Side-chain substitutions in a nanobody modelled against Apau_0771

A helical leucine, flanked by an alanine and a nearby phenylalanine, formed the centre of the site studied on UPF0122 protein Apau_0771 from Synergistaceae. Every structure and outcome described here was computed, and none was measured in a laboratory.

Target sequence: MEPEKRLEERLRMGRLYDRYGALLTPKQREACDLVLLQDWSLAEAASALGVTRQGIHDLIQRSREHLEEAEAALGFLKERQKLHRALADLVGRHREELPEPFVRELFVLIEPEEGDSADV

Starting nanobody: QVQLQESGGGLVEAGGSLRLSCLGSGLISDINNIGWFRQAPGKEREFVASINSSGDDTNYADSVKGRFTISRDNAKNTVYLQMSSLKPEDTAVYYCAGFDLGGRLVWGQGTQVTVSS

The two are predicted to dock like this:
């Protein structure tokens, strides 16, 4: 699997967990906190939680399923992206009518949440 | 600040009907999509149905398709879940949820639905 795709999937999981983590069981949240937020290895998380590495993997996989179901239902990431695209289009159609500082500030707010700007 | 409040739960016989309401305080435009979830004792909270802000895009869990209908009245800041052909398996606490424009997850306190056989 491409490293960029793996990173993008990890970032998506983190965003979903940040928004929907309340839907997870306490055990699922413990695993996600260690692996997704604190970037522990599966082996480290397994040792800390007293389970096997496969057990942590299963907790994370089950958590992913629940988080994706919630996003399918509530659509926070999808609707936010759709809104940001619509705002960018509107600004583009009126670019010559808008003060440059206003446009600059708006694009800071509507840039994608992913880490694509991390290298600038 | 947006808050959600469920109502309409109660005790009903199998095969019966019940209508749940999710009332939002604040502007309805502050919450994009609303979902109904339910949780039985000892189980994970599970998705039931969802509706977008305009009301024209709905989704249902397979277990409730054809029996439950979600709808929305934005003038009243209310989302409804019409439940029909209720089964004992539908017994749970029902919660509504959504995200406000600031990206904060908002939950109601829940309403108990009990379906007797």
């Amino acid at each position: 699997m491409e490293p960029e795709k793996r990173l993008e999937e990890r970032l998506r999981m983190g965003r979903l967990y940040d928004r929907y983590g309340a839907l997870l069981t306490p055990k699922q949240r413990e695993a996600c906190d260690l692996v997704l937020l604190q970037d522990w290895s599966l082996a480290e998380a397994a040792s800390a939680l007293g389970v096997t590495r496969q057990g942590i993997h299963d907790l994370i996989q089950r958590s992913r399923e629940h988080l994706e179901e919630a996003e399918a239902a509530l659509g926070f990431l999808k609707e936010r992206q759709k809104l940001h695209r619509a705002l960018a289009d509107l600004v583009g159609r009126h670019r010559e009518e808008l003060p440059e500082p206003f446009v600059r500030e708006l694009f800071v707010l509507i840039e994608p949440e992913e880490g694509d700007s991390a290298d600038v | 600040q947006v808050q959600l409040q469920e109502s309409g739960g109660g005790l009903v016989e199998a095969g019966g009907s019940l209508r749940l309401s999710c009332l939002g305080s604040g502007l309805i435009s502050d919450i994009n999509n609303i979902g109904w979830f339910r949780q039985a004792p000892g189980k994970e909270r599970e998705f039931v149905a969802s509706i977008n802000s305009s009301g024209d895009d709905t989704n249902y869990a397979d277990s409730v398709k054809g029996r439950f209908t979600i709808s929305r009245d934005n003038a009243k800041n209310t989302v409804y879940l019409q439940m029909s052909s209720l089964k004992p398996e539908d017994t749970a606490v029902y919660y509504c949820a959504g995200f406000d424009l600031g990206g904060r997850l908002v939950w109601g306190q829940g309403t108990q639905v009990t379906v007797s056989s």

Numbering ran sequentially along each chain, without an antibody scheme. The central leucine was target Leu74, against which the nanobody's Asn33, Phe37 and Phe99 packed. Its framework also met target Leu23 and Ala73, and its Glu44 formed a salt bridge with target Arg62. Each candidate was made from the incumbent, the best design up to that point, and compared with it. Below, substituted residues always belong to the nanobody and their contact partners to the target.

Candidate 1 combined Asn33→Gly, Ser50→Pro, Leu101→Ile and Gly103→Gln. Asn33 (CDR1) and Ser50 (CDR2) had hydrogen-bonded to the backbone of Leu74 and Ala73, respectively. In CDR3, the Gly103 backbone had bonded to Arg19, while Leu101 lacked a steady partner. The net result was poorer predicted binding. No reliable pose emerged, perhaps because glycine and proline cannot supply side-chain hydrogen bonds.

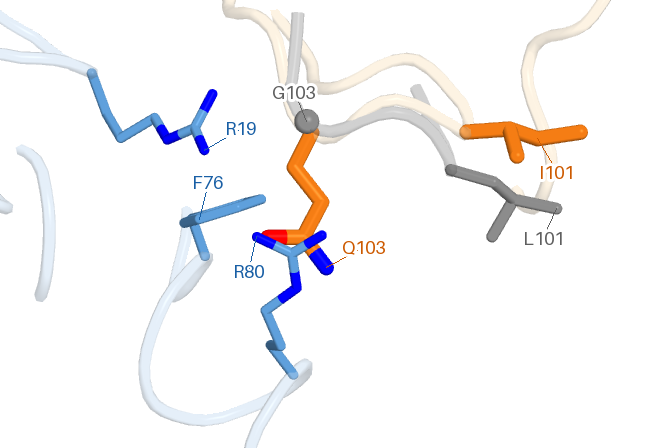
Gly103→Gln and Leu101→Ile laid onto the earlier pose near target Arg19, Phe76 and Arg80, with old side chains gray, new ones orange and target residues blue. Throughout, dashed lines are the polar contacts of just the one model drawn; the discussion ignores those that don't recur across predictions.

Candidate 2 carried Asn33→Gln and Ser50→Asn, altering the same contacts with the Leu74 and Ala73 backbone. Following these substitutions, predicted binding was reduced, and the complex could not be placed with confidence. Both replacements were polar but longer, so they may have missed the required geometry.

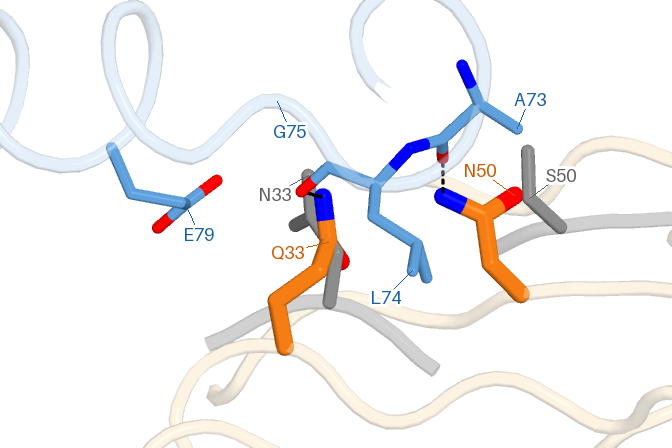
Asn33→Gln and Ser50→Asn beside target Ala73 and Leu74.

Candidate 3 paired Gly35→Trp with Phe99→Leu. Gly35 (CDR1) had only grazed Leu74, whereas Phe99 (CDR3) had lain against Arg19, Tyr20, Leu74 and Phe76. The variant was expected to bind less avidly than the incumbent. Its pose was uncertain, and an indole may not have fitted where there had been no side chain.

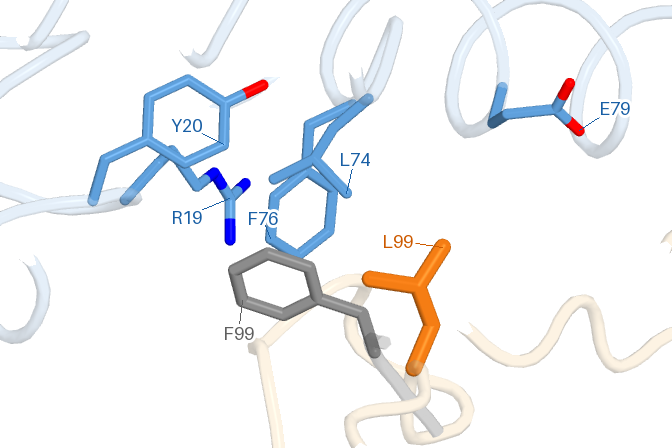
Phe99→Leu among target Arg19, Tyr20, Leu74 and Phe76.

Candidate 4 joined Phe99→Leu to Gly103→Trp, changing that same packing residue and the glycine bonded to Arg19. It was predicted to bind more tightly and became the incumbent. Leu99 retained Leu74 and Phe76, and Trp103 lay against Phe76, Glu79 and Arg80, although Ser50 lost its bond to Ala73. The broad indole plausibly compensated for the smaller leucine, whose tolerance here cast suspicion on Trp35 in candidate 3.

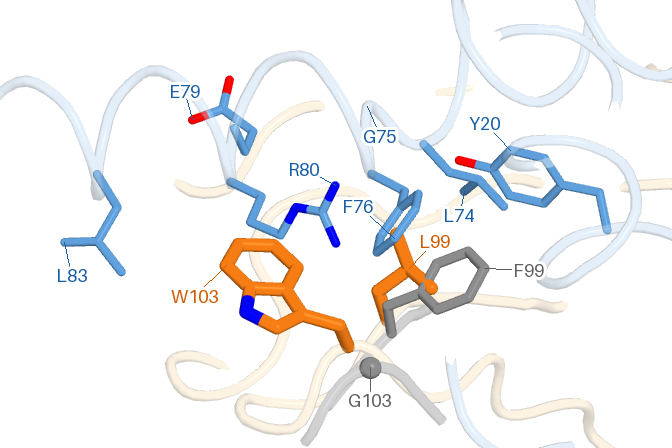
Phe99→Leu and Gly103→Trp with target Leu74, Phe76, Glu79 and Arg80.

Candidate 5 introduced Leu101→Asp, at a position without a stable contact, and Trp103→Asn, at the indole covering Phe76, Glu79 and Arg80. The predicted advantage lay heavily with the incumbent. No dependable pose was found. The loop had exchanged hydrophobic groups for polar ones, and the aspartate may also have been repelled by target Glu79.

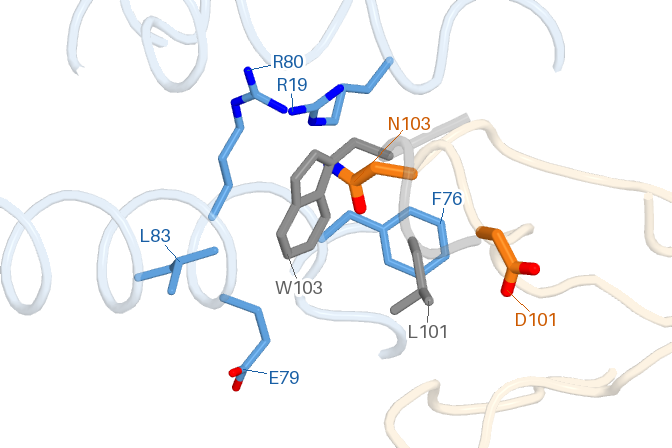
Trp103→Asn and Leu101→Asp near target Phe76, Glu79 and Arg80.

Candidate 6 comprised Ile34→Tyr, Leu99→Trp, Trp103→Ile and Leu105→Ala. Ile34 had brushed Leu74, Leu99 had met Leu74 and Phe76, Trp103 had covered Phe76, Glu79 and Arg80, and Leu105 had rested on Tyr20. The set amounted to a large predicted loss. Without a credible pose, crowding near Leu74 could not be distinguished from lost packing elsewhere.

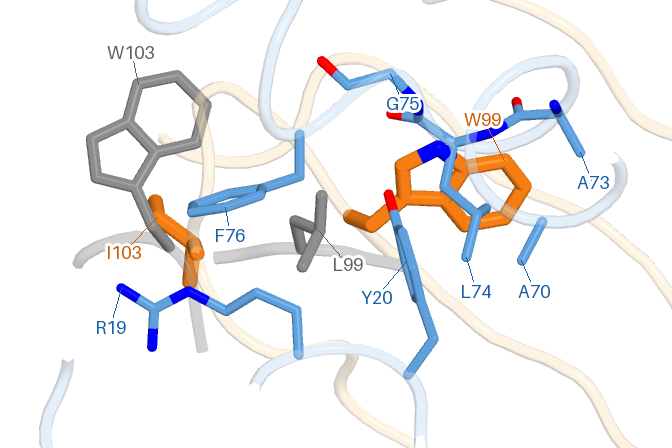
Trp103→Ile and Leu99→Trp laid onto the earlier pose near target Tyr20, Leu74 and Phe76.

Candidate 7 carried Asn32→Trp, Asn33→Lys, Trp103→Asn and Arg104→Trp. Asn32 and Arg104 had scarcely reached Glu79 and Asp119, respectively, while Asn33 had engaged Leu74 and Trp103 had covered Phe76, Glu79 and Arg80. The overall result was improved predicted binding, and all four substitutions were carried forward. In a shifted pose, Trp32 packed against Gly75, Phe76 and Glu79, Lys33 kept the bond to the Leu74 backbone, and Asn103 and Trp104 made only glancing contacts. The nanobody's Phe47 gained Leu74, its Asn59 bonded to the Ala73 backbone, and its Leu101 reached Phe76. Trp32 and Leu101 seemed to have taken over the surface vacated by Trp103.

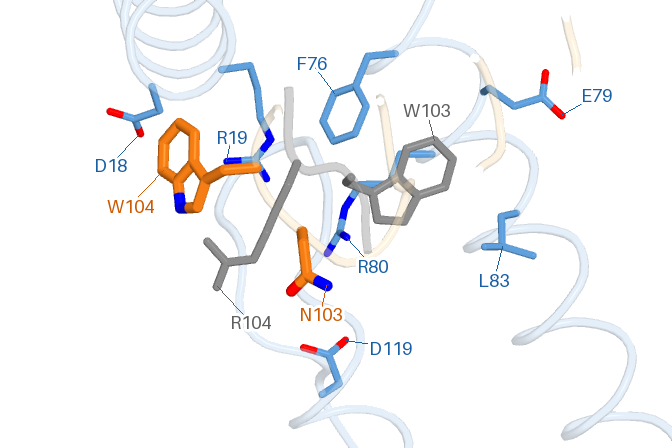
Trp103→Asn and Arg104→Trp near target Arg19, Phe76, Glu79 and Asp119.

Candidate 8 combined Leu101→Phe and Gly102→Thr. Leu101 had packed against Phe76 and Glu79 and bonded through its backbone to Arg80, which Gly102 had just touched. After these substitutions, modelled binding was reduced. Phe101 merely skimmed Phe76 and Thr102 found no lasting partner, suggesting that the bulkier loop no longer seated properly.

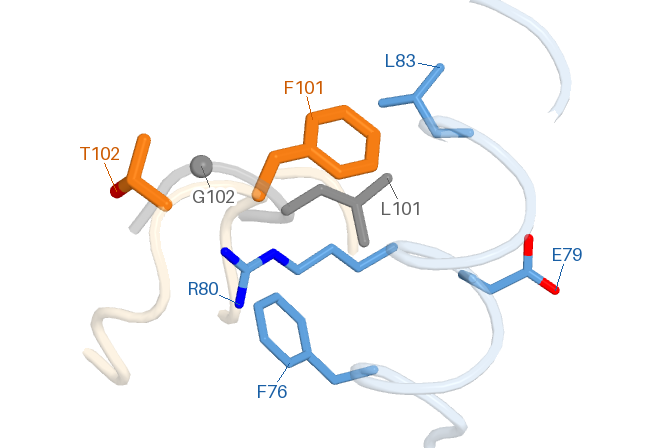
Leu101→Phe and Gly102→Thr near target Phe76, Glu79 and Arg80.

Candidate 9 paired Ser50→Gly, at a residue lightly touching Ala73 and Leu74, with Leu101→His, at the contact with Phe76, Glu79 and Arg80. The variant was expected to bind far less avidly, and its pose was unresolved. A polar imidazole may have been a poor replacement for leucine beside Phe76.

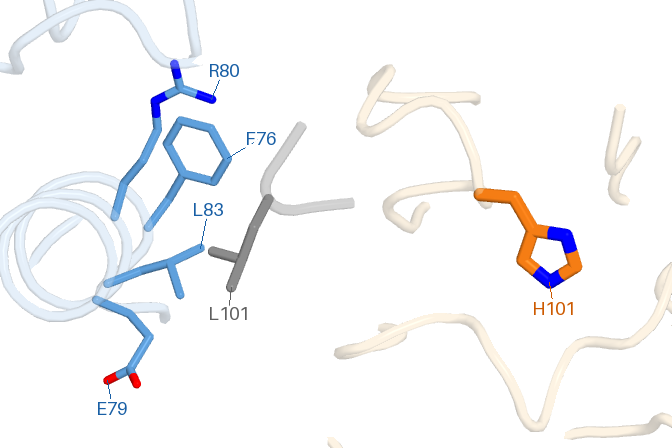
Leu101→His laid onto the earlier pose beside target Phe76, Glu79 and Arg80.

Candidate 10 introduced Asp100→Ser and Gly102→Glu at CDR3 positions that had grazed Phe76 and Arg80, respectively. It was predicted to bind less tightly. Neither new residue held a contact, so no salt bridge with Arg80 formed. The nanobody's Lys33 gained packing on Leu74, but its Trp32 left Gly75 and its Leu101 left Phe76, implying an indirect effect on loop shape.

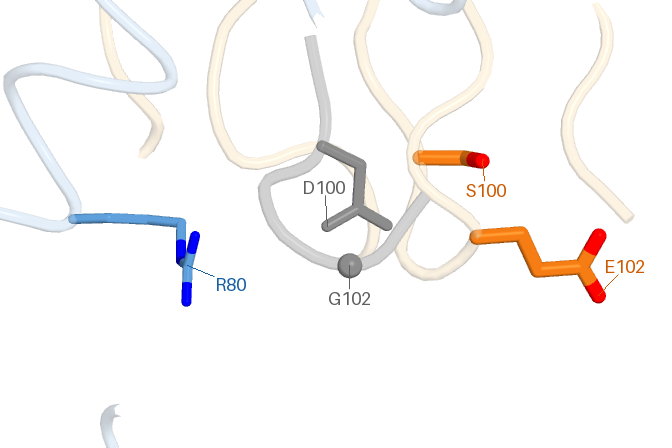
Asp100→Ser and Gly102→Glu near target Arg80.

Candidate 11 carried Ser50→Gly and Gly102→Lys, replacing faint contacts with Ala73 and Leu74 and with Arg80. The prediction strongly favored the incumbent. Neither replacement engaged the target, and the nanobody's Lys33 traded its hydrogen bond to Leu74 for packing. Since opposite charges at position 102 had both accompanied losses, removal of glycine may have mattered more than charge.

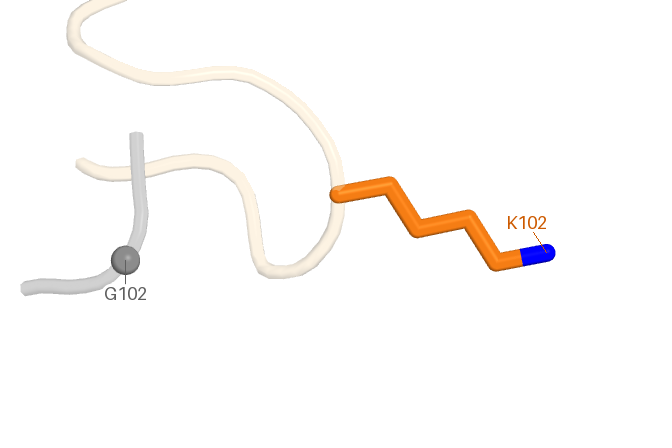
Gly102→Lys with the old binder laid onto the new pose, no target residue being close enough to draw.

Candidate 12 joined Gly102→Thr, beside Arg80, to Leu105→Tyr, at a residue just reaching Arg19 and Tyr20. This represented a loss for predicted binding. Tyr105 was as peripheral as the leucine, and Thr102 again had no partner. The contacts explained little, although Thr102 was shared with candidate 8.

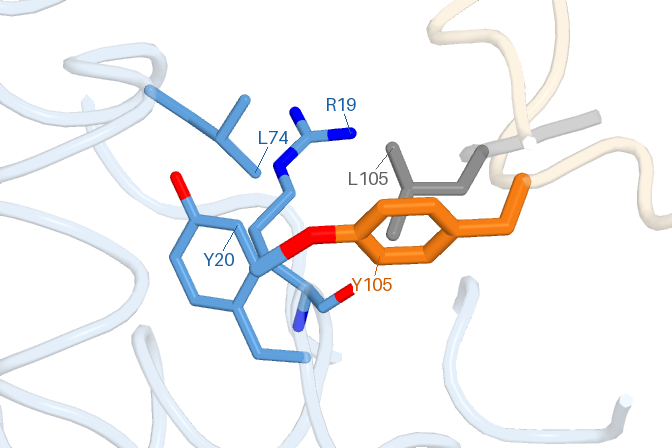
Leu105→Tyr near target Arg19 and Tyr20.

Candidate 13 comprised Ser50→Asn, Leu99→Phe, Leu101→Ile and Gly102→Ser. Ser50 had brushed Ala73 and Leu74, Leu99 had packed against Leu74, Leu101 had engaged Phe76, Glu79 and Arg80, and Gly102 had grazed Arg80. On balance, predicted binding was much poorer. No trustworthy pose resulted, and no single cause could be identified.

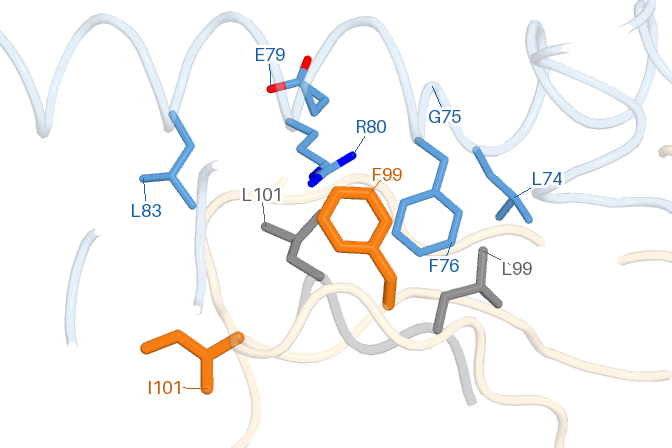
Leu99→Phe and Leu101→Ile near target Leu74, Phe76 and Arg80.

Candidate 14 altered CDR1 through Trp32→Phe and Lys33→Ser. Trp32 had covered Gly75, Phe76 and Glu79, and Lys33 had bonded to the Leu74 backbone. Computed binding was sharply reduced, with no well-defined pose. The shorter side chains may have failed to span the gap to the target.

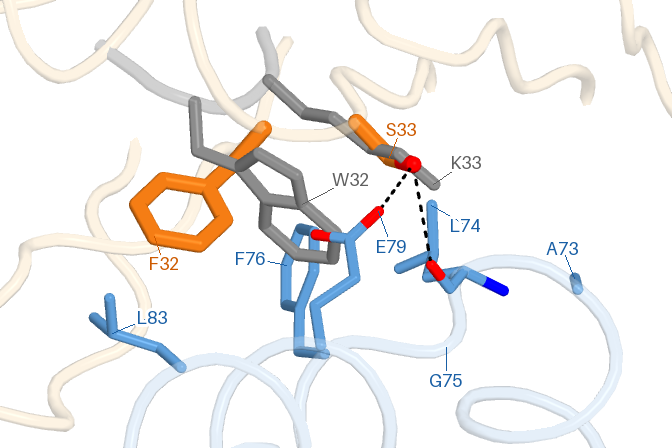
Trp32→Phe and Lys33→Ser near target Leu74, Gly75, Phe76 and Glu79.

Candidate 15 combined Lys33→Asn and Leu101→Phe, changing the bond to Leu74 and the contact with Phe76, Glu79 and Arg80. The variant was expected to bind much less avidly and could not be positioned reliably. Asparagine had served at position 33 in the starting design, so its suitability may have depended on the pose, though Phe101 could also have been responsible.

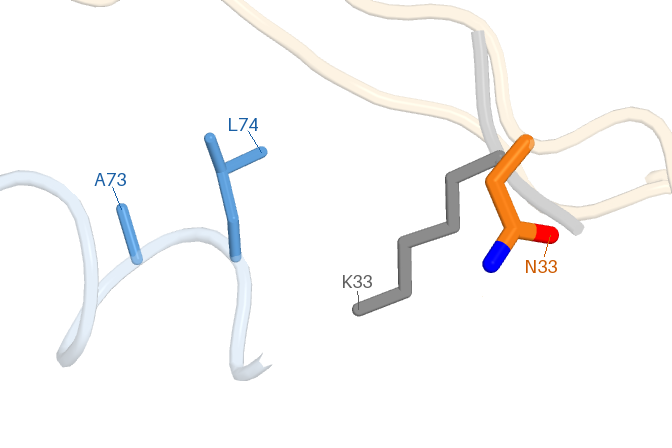
Lys33→Asn laid onto the earlier pose beside target Ala73 and Leu74.

Candidate 16 carried Trp32→Thr, at the indole over Gly75, Phe76 and Glu79, and Trp104→Tyr, at a marginal contact with Arg19. It was predicted to bind far less tightly. Thr32 only skimmed Glu79, and Tyr104 had no consistent partner. The nanobody's Leu99 left Leu74, and its Leu101 lost Phe76 and the bond to Arg80. New packing by its Lys33 and Asn103 apparently could not replace this hydrophobic cover.

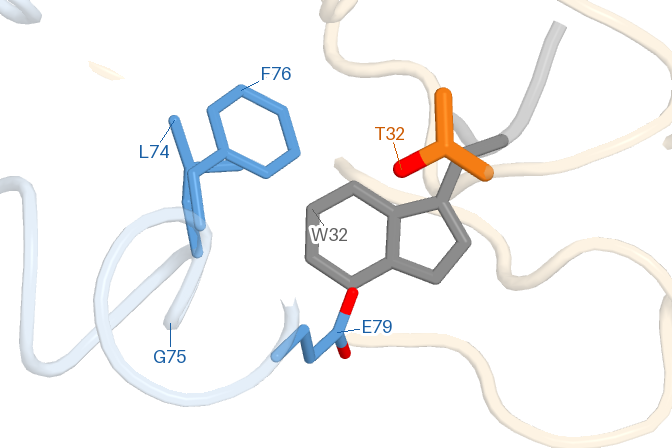
Trp32→Thr near target Gly75, Phe76 and Glu79.

Candidate 17 introduced Leu99→Arg and Trp104→Pro, where the old residues had packed against Leu74 and grazed Arg19, respectively. The incumbent held a wide predicted advantage. No convincing pose was obtained. A charge against Leu74 would probably be costly, and proline may have distorted CDR3.

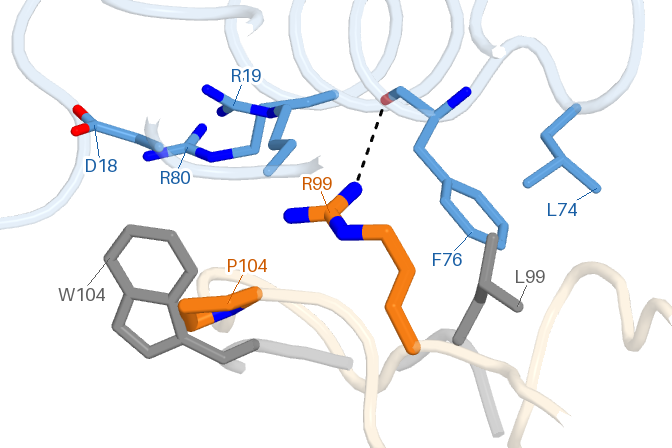
Leu99→Arg and Trp104→Pro near target Arg19, Leu74 and Phe76.

Candidate 18 paired Ser50→Trp with Leu99→Phe. Ser50 had lightly touched Ala73 and Leu74, and Leu99 had rested on Leu74. The pair constituted a large predicted gain and was retained. Trp50 hydrogen-bonded to the Ala73 backbone, presumably through its ring nitrogen, and Phe99 covered both Leu74 and Phe76. The nanobody's Gly102 backbone bonded to Arg19, and its Trp104 bonded to the Arg19 backbone and packed against Tyr20, while its Trp32 withdrew from Gly75, Phe76 and Glu79. The new rings may have seated CDR3 more closely, but their contributions were not separated.

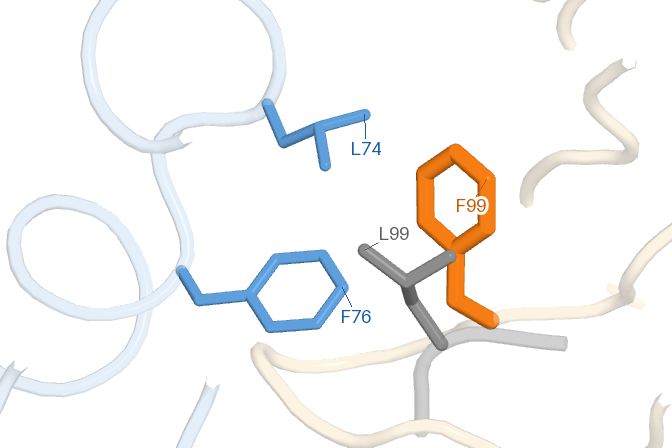
Leu99→Phe beside target Leu74 and Phe76.

Candidate 19 combined Asn59→Asp and Gly102→Leu. Asn59 (CDR2) had hydrogen-bonded to the Ala73 backbone, and the Gly102 backbone to Arg19 and Glu79. Predicted binding was much poorer. Asp59 only brushed Ala73, and Leu102 only Arg80. The nanobody's Trp104 lost Arg19, Tyr20 and Leu74, although its Trp32 and Lys33 regained contacts. Aspartate cannot normally donate a hydrogen bond to a carbonyl, and leucine may have disrupted a turn requiring glycine.

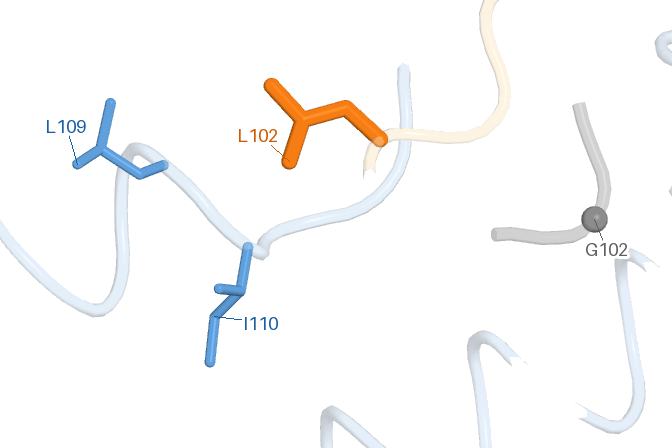
Gly102→Leu with the old binder laid onto the new pose, near target Leu109 and Ile110.

Candidate 18 was therefore the best design overall, with a confidently modelled interface and far better predicted binding than the start. It differed from the start by Asn32→Trp, Asn33→Lys, Ser50→Trp, Gly103→Asn and Arg104→Trp, position 99 having returned to phenylalanine.

Final nanobody: QVQLQESGGGLVEAGGSLRLSCLGSGLISDIWKIGWFRQAPGKEREFVAWINSSGDDTNYADSVKGRFTISRDNAKNTVYLQMSSLKPEDTAVYYCAGFDLGNWLVWGQGTQVTVSS

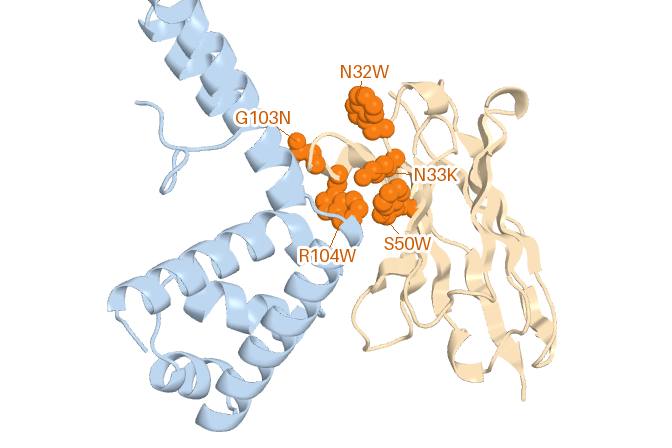
The final complex, with the target pale blue, the binder pale orange and side chains differing from the start as orange spheres.

The predictions favored hydrophobic, largely aromatic cover for target Leu74, Phe76, Tyr20 and Leu23, supplied by the nanobody's Phe37, Phe47, Phe99, Trp104 and Trp107. They also favored hydrogen-bond donors facing the target's Ala73 backbone, here Trp50 and Asn59. In CDR3 they favored Leu101 and Gly102, whose backbones engaged target Arg80, Arg19 and Glu79. The framework's Glu44 and Arg45, never varied, secured the edge at target Leu23, Gln28, Arg62 and His66. Trp32 and Lys33 appeared useful in the intermediate pose but were not among the final contacts.

Because substitutions always came in groups, the cautions remained inferences. The predictions disfavored bulk at nanobody position 35, glycine, proline or asparagine at 50, an acid at 59, a charge at 99, proline at 104, and every replacement tried for Leu101 or Gly102.